Researcher: The target is proteasome subunit beta: METILGIRGEDFAIVAAETTQARSIVVMKEDENKIHKINNSLVFATMGESGDTVQFTEFISKNIALYKMRNNYELSPKEAAHFTRKNLADYLRSRTPYQVNMMIAGYDEQTQKSALYFIDYLANSVEVKYSGQGYGAMFCQSIFDREYKNGLNQNEAYTILEHCVKEIQKRLVINQKNFKVAIVNKDGFKWMPDINAKNICN

The starting minibinder is: SKYSRLGVYIALQVIKQGIPEKDLEMFIKYQYRQMEQAENYNPNSDDVKFIREIMKILKEEGKEKALEKLKKVQDEVLADQ

The predicted pose of the binder on its target:
């Protein structure tokens, strides 16, 4: 059962996506399909059918890049999220709807502020400071509510995510979950260290 | 347009995807909390009204009645396909 998480401060946004523990070359490919760099200011974390997540994300990425080339204007995170939600909703009316849930993390160069959205596969979209999707995400709500503070920095946000992953494993009792973690801020897109329940510093 | 999109999502997650009955109240409260923390939160939206209705049913009539409501939503959505 998949889980994706997101958290933002004033000028950074972080997404985390659950992945399978490395056992073979196939695991590396699956990790790639769940967190997608769209550009240096925009990253998606996805869950759902892996063909759908890849195809939809590639479609969105190509169109955002095309818009920039044609108009010499890079979409803000808000504009990119609106475009993404609109396209997902349009596909709901087609014969081949995409079954994709996502978190969208962005940094807006014009305002120097971050943004974080979630979009579920029925195209419900919300802008938030922290949230998640999937069954495990609901166990994280009290952690987010308790530990989040205005003005938190990237390290504090990452620590909150570590506490979330520990709670997910505790509540589900089942397995060693690994989360890939990515950040966008004024310095662009970067990977952060993976979060694994056995590697969490308390 | 005929149904709250969040209401449809909740019904499908609970009924079709099988959110455990023991977690139903937590799941509904979680959905409400996500809407409440939205930057553009509107307490009078159809989505928020639906969540409040389910929370009221849970409190006043119990889990079975809430599940019946959610199943009715799912059945109506599937019938429109």
């Amino acid at each position: 059962m998949e889980t994706i998480l997101g958290i933002r401060g004033e000028d950074f946004a972080i997404v985390a996506a659950e992945t399978t523990q490395a056992r073979s070359i196939v695991v590396m490919k699956e990790d790639e399909n769940k967190i997608h760099k769209i550009n240096n200011s925009l990253v998606f974390a996805t869950m759902g059918e892996s063909g759908d997540t890849v195809q939809f994300t590639e479609f969105i990425s190509k169109n955002i890049a095309l818009y920039k080339m044609r108009n010499n204007y890079e979409l803000s995170p808000k504009e990119a999220a609106h475009f993404t939600r609109k396209n997902l909703a349009d596909y709901l009316r087609s014969r081949t709807p995409y079954q994709v849930n996502m978190m969208i993390a962005g940094y807006d160069e014009q305002t120097q502020k971050s943004a974080l959205y979630f979009i579920d596969y029925l195209a419900n979209s919300v802008e938030v400071k922290y949230s998640g999707q999937g069954y495990g995400a609901m166990f994280c709500q009290s952690i987010f509510d308790r530990e989040y503070k205005n003005g938190l920095n990237q390290n504090e946000a990452y620590t909150i995510l570590e506490h979330c992953v520990k709670e997910i494993q505790k509540r589900l009792v089942i397995n060693q979950k690994n989360f890939k973690v990515a950040i966008v801020n004024k310095d662009g897109f970067k990977w952060m260290p993976d979060i694994n329940a056995k590697n969490i510093c308390n | 347009s005929k149904y709250s999109r969040l209401g449809v999502y909740i019904a499908l997650q609970v009924i079709k995807q099988g959110i455990p009955e023991k977690d139903l109240e937590m799941f509904i409260k979680y959905q409400y909390r996500q809407m409440e923390q939205a930057e553009n939160y509107n307490p009078n939206s159809d989505d928020v009204k639906f969540i409040r209705e389910i929370m009221k049913i849970l409190k006043e009539e119990g889990k079975e009645k809430a599940l019946e409501k959610l199943k009715k939503v799912q059945d109506e959505v599937l019938a429109d396909q």

How does it sit?

Modeller: All structures and binding effects here are predicted rather than measured. The binder's first helix lies against target residues D120 to N124. Its second helix and flanking loops cover target Y135, M138 and Q141 and reach to Y130 and E127. This design is our reference until a better one replaces it.

Researcher: Should I prioritize P20W/Q37Y when choosing which binders to make?

Modeller: No, predicted binding falls. In the reference's loops, P20 rests on target Y135 and Q37 hydrogen-bonds to target Y130. Large aromatics may fit poorly there, but the variant cannot be placed reliably, and neither change can be singled out.

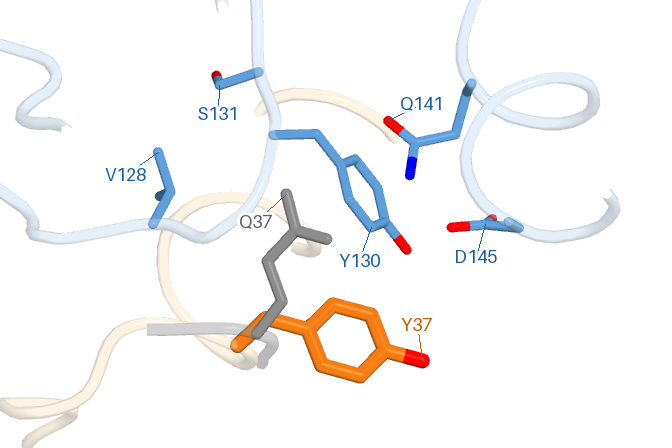
Q37Y near target Y130 and S131, with the old side chain gray, the new one orange and target residues blue. Dashes in these pictures mark polar contacts in a single prediction; the description keeps to bonds found in a majority of the models.

Researcher: What does L12F/M26F do to affinity?

Modeller: It lowers predicted affinity. Binder L12, on helix 1, only grazes target Y121 and L122, while M26, on helix 2, lies against target M138 and F139. Rigid rings may be harder to accommodate, though there is no dependable pose to show it.

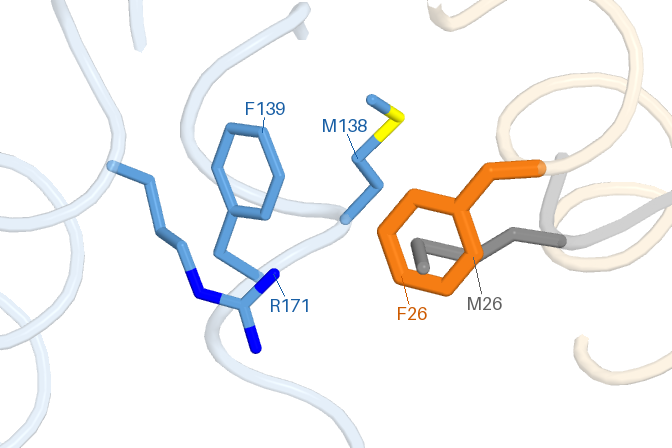
M26F beside target M138, F139 and R171.

Researcher: Imagine a design differing from the reference only by A38H. How would it compare?

Modeller: Its predicted affinity is comparable. Loop residue A38 hardly reaches the target, whereas histidine hydrogen-bonds to target N124. However, the binder shifts and its L6 loses a backbone bond to that same residue, so gains and losses may cancel. We keep alanine.

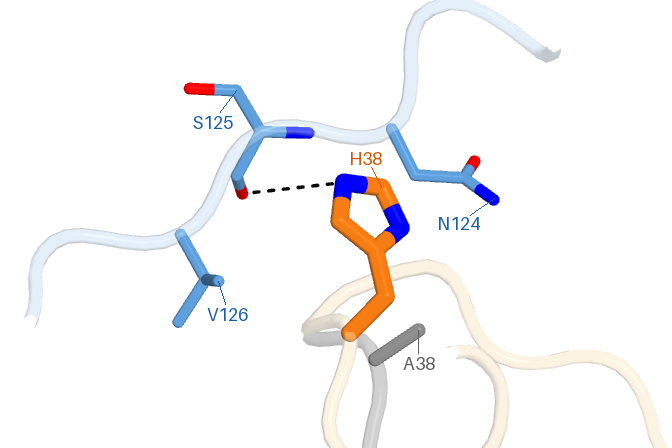
A38H near target N124 and V126, with the old binder overlaid on the new pose.

Researcher: I need a binder at least as good as the reference. Does Y9F/D23S clear that bar?

Modeller: No, it is predicted to fall far short. Y9, on helix 1, contacts target D120, Y121 and L122. D23, on helix 2, hydrogen-bonds to target Y135 and touches M138. Serine may be too short to keep that bond, but the variant's placement is uncertain.

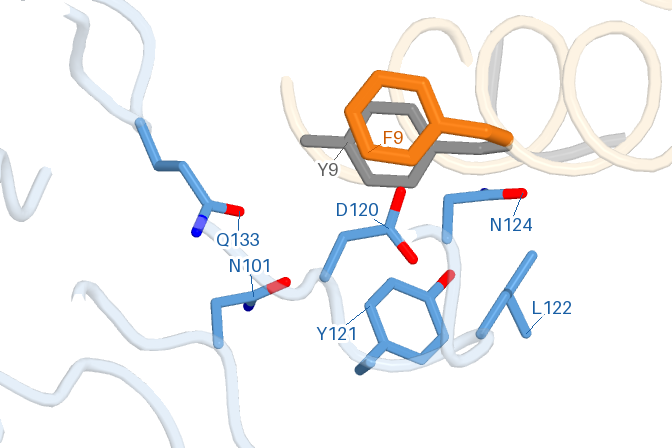
Y9F near target D120, Y121 and L122, with the variant overlaid on the earlier pose.

Researcher: Is Y9F/L12Q going to bind worse?

Modeller: No, it is predicted to bind far better, and becomes the reference. F9 still lies against target D120 and Y121. Q12 packs against and hydrogen-bonds to target Y121, which leucine only brushed. That polar contact plausibly helps, although the changes come together. Since Y9F also appears here, D23S looks the likelier cause of the previous loss.

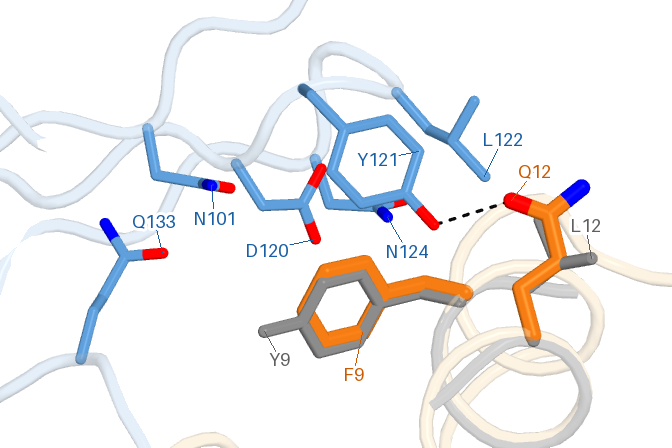
Y9F/L12Q beside target D120, Y121 and L122.

Researcher: Does M26R deserve priority?

Modeller: Not particularly; predicted binding is unchanged, so methionine stays. Arginine keeps the contacts with target M138 and F139, presumably through its long hydrocarbon stem. Its positive charge sits near target R171 without an evident net cost.

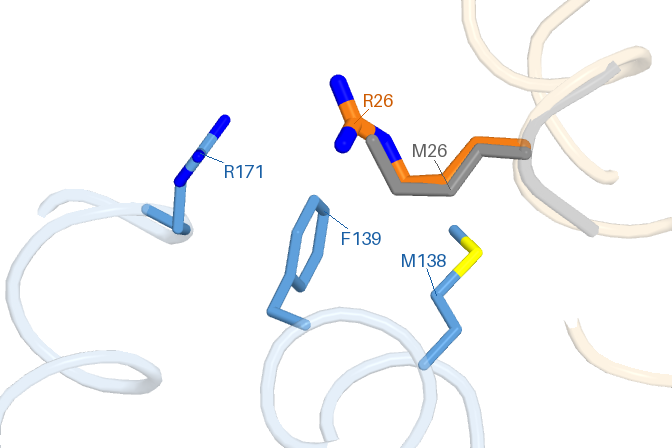
M26R with target M138, F139 and R171.

Researcher: How does D23I/Q34W affect affinity?

Modeller: Computed affinity drops. On helix 2, I23 touches target F139 in place of Y135 and M138. W34 spreads over target F118, V126 and V128, but gives up glutamine's hydrogen bonds to S131 and the G132 backbone. The binder also shifts. Added hydrophobic contact apparently fails to replace the polar bonds at these positions.

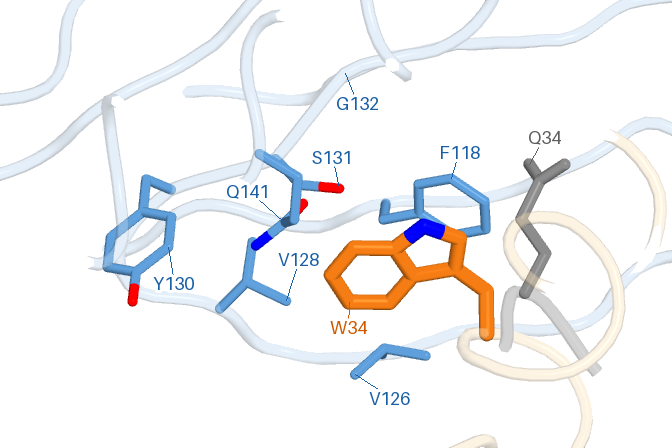
Q34W near target F118, V126 and S131, with the old binder overlaid on the new pose.

Researcher: Suppose only V8E/E39L separates a design from the reference. How does it compare?

Modeller: Its expected affinity is far lower, and no reliable pose emerges. V8, on helix 1, has a hydrophobic partner in target L122, while loop residue E39 forms a salt bridge with target R8 and a backbone bond with E127. Adding charge at the first site or removing it at the second could be responsible.

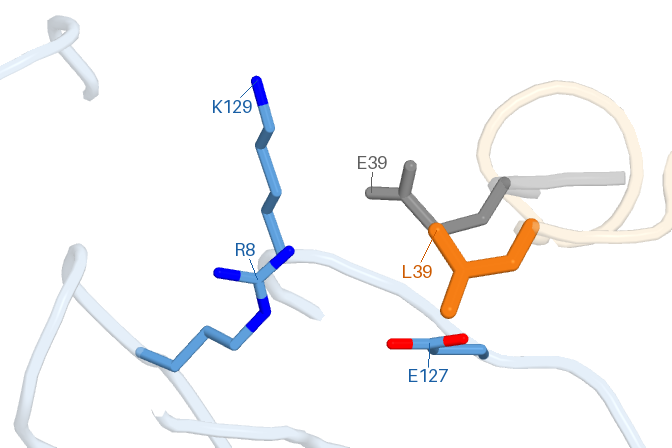
E39L near target R8 and E127, with the variant overlaid on the earlier pose.

Researcher: Is Y30L at least as good as the reference?

Modeller: Yes, it matches it in predicted binding, without replacing it. Leucine preserves helix 2's packing against target A137, M138 and Q141, but loses tyrosine's bond to the G132 backbone. Elsewhere, binder Q37 gains a bond to target K129 and binder E39 lets go of target E127. Packing may matter more here than the hydroxyl.

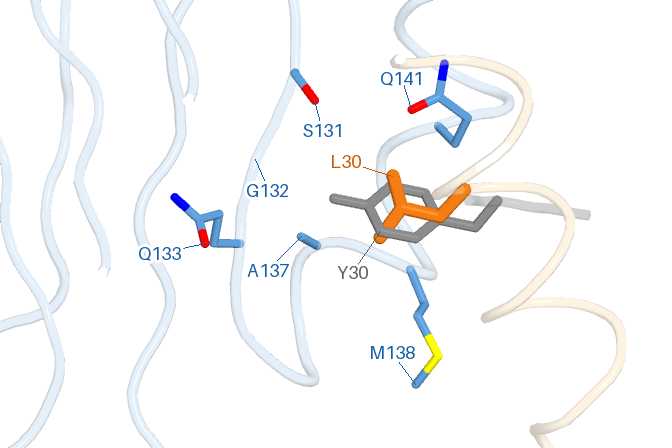
Y30L among target G132, A137, M138 and Q141.

Researcher: Will Q37R bind worse?

Modeller: Yes, that is the prediction. This loop glutamine rests on target Y130 and bonds to its backbone. Arginine bonds to target S131 instead, and the binder moves, losing the backbone bonds from its R5 and L6 to target N124. The longer, charged side chain may not fit the original arrangement.

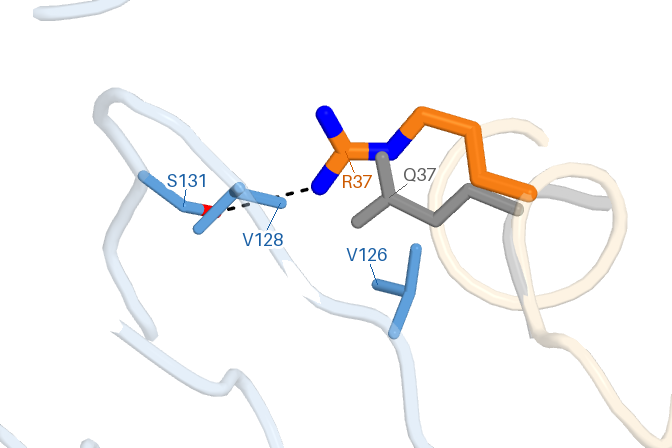
Q37R near target V128 and S131, with the old binder overlaid on the new pose.

Researcher: Should I put Q12M high on my list?

Modeller: No, predicted binding falls sharply. Glutamine's hydrogen bond and packing with target Y121 disappear, methionine finds no lasting partner, and the pose shifts. Since leucine also makes little contact here, the site seems to prefer a polar amide to a hydrophobic chain.

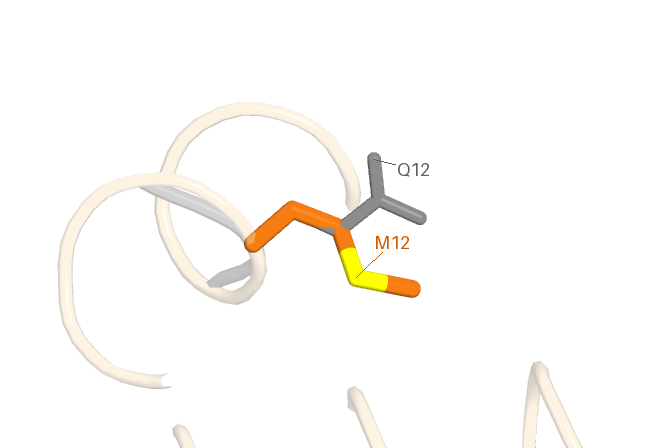
Q12M, with the old binder overlaid on the new pose and no target residue close enough to draw.

Researcher: What does M35Q do to affinity?

Modeller: It raises predicted affinity greatly, giving a new reference. M35, on helix 2, only skims target V126, whereas glutamine lies against target F118 and hydrogen-bonds to D120. The binder resettles: its backbone bonds to target N124 go, but its F9 reaches target F118 and its Q17 bonds to the target's E2 backbone. An amide suits the acidic D120, and the rearrangement probably contributes too.

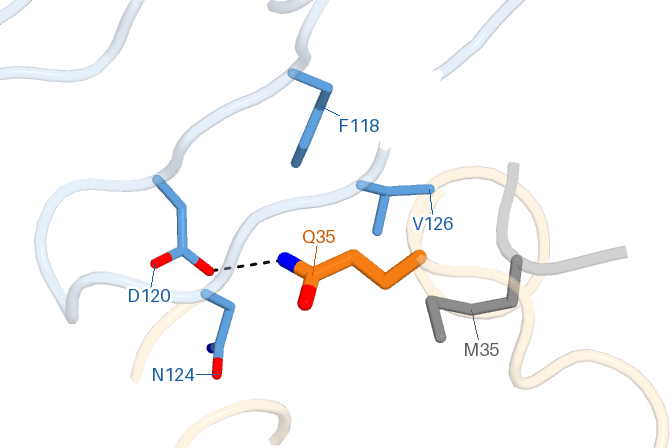
M35Q beside target F118, D120 and V126.

Researcher: Imagine this reference with only Y30W changed. How would it compare?

Modeller: Modelled affinity is roughly unchanged, so tyrosine stays. Tryptophan still covers target A137, M138 and Q141, and bonds to Q141 instead of G132, while binder Q17 loses its bond to target E2. As with leucine, the shared packing seems sufficient.

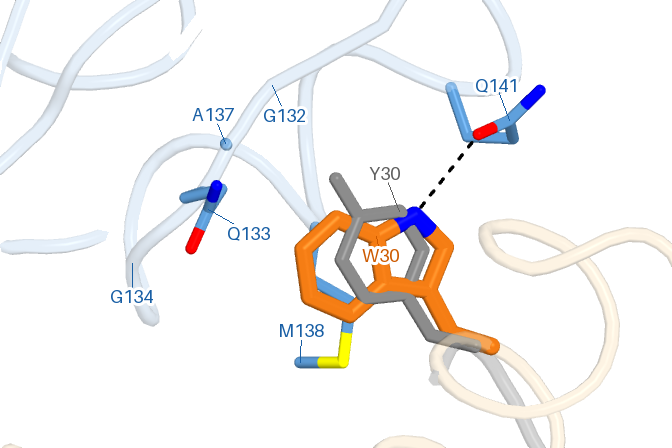
Y30W among target G132, A137, M138 and Q141.

Researcher: Does K16Y/Q17Y at least match the reference?

Modeller: No, its predicted binding falls short. On helix 1, Y16 trades lysine's salt bridge with target E49 for hydrogen bonds to E2 and the G48 backbone. Y17 touches target E2, M47, G134 and Y135, but loses glutamine's bonds to the E2 and Y135 backbones. The new contacts apparently do not repay those losses.

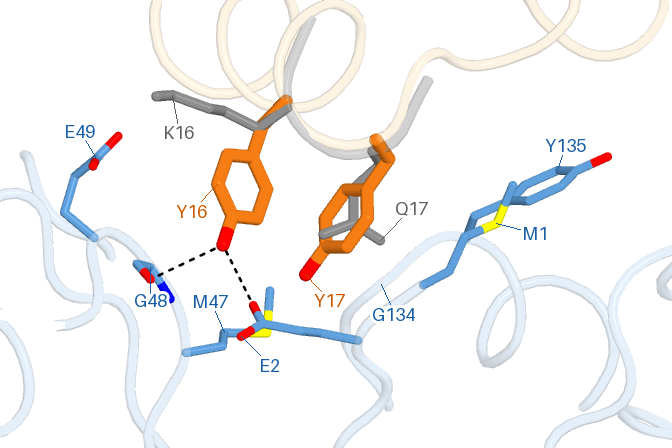
K16Y/Q17Y near target E2, M47, E49 and Y135.

Researcher: Is S1G/K16E going to bind worse?

Modeller: No, it is expected to bind about equally, and the reference stands. Binder position 1 makes no stable contact either way, and E16 loses the bridge to target E49 without finding another partner. That bridge therefore looks dispensable, suggesting that the previous loss comes from giving up Q17 or adding tyrosine bulk.

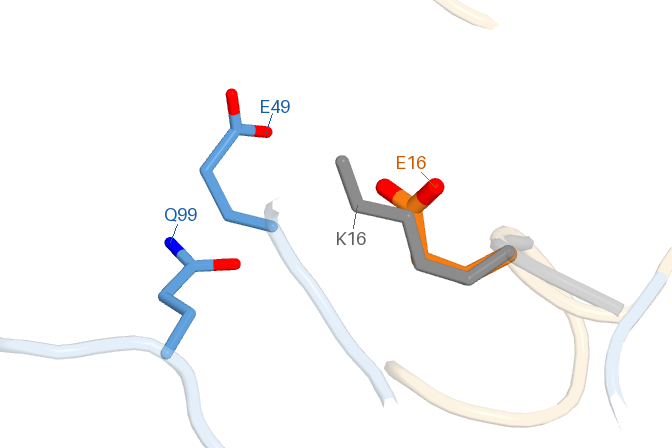
K16E near target E49 and Q99.

Researcher: Which design is best overall?

Modeller: The one carrying Y9F/L12Q/M35Q, predicted to bind far better than the start, with a confidently modelled interface: SKYSRLGVFIAQQVIKQGIPEKDLEMFIKYQYRQQEQAENYNPNSDDVKFIREIMKILKEEGKEKALEKLKKVQDEVLADQ

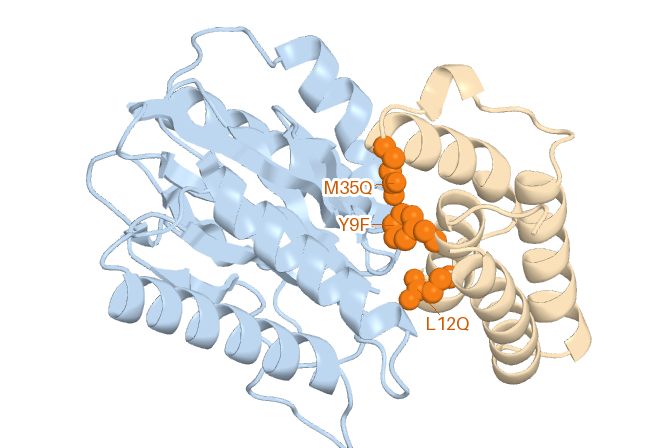
The final complex, with the target pale blue, the binder pale orange and the Y9F/L12Q/M35Q side chains as orange spheres.

Researcher: So what does this target want from a binder?

Modeller: The predictions most clearly favor glutamine at binder positions 12 and 35, facing target Y121 and D120, with F9 packing alongside. In the final pose Q12 keeps its packing but not its hydrogen bond, so that bond may not be its whole value. They also favor keeping the hydrogen-bonding side chains Q17, D23 and Q34, though that evidence comes from paired changes.

Around target M138, side chains that preserve packing seem enough: methionine or arginine at binder position 26, and tyrosine, leucine or tryptophan at 30. The predictions argue against methionine at 12, arginine at 37 and the V8E/E39L pair, and generally against trading the binder's hydrogen-bonding amides and acids for hydrophobic bulk.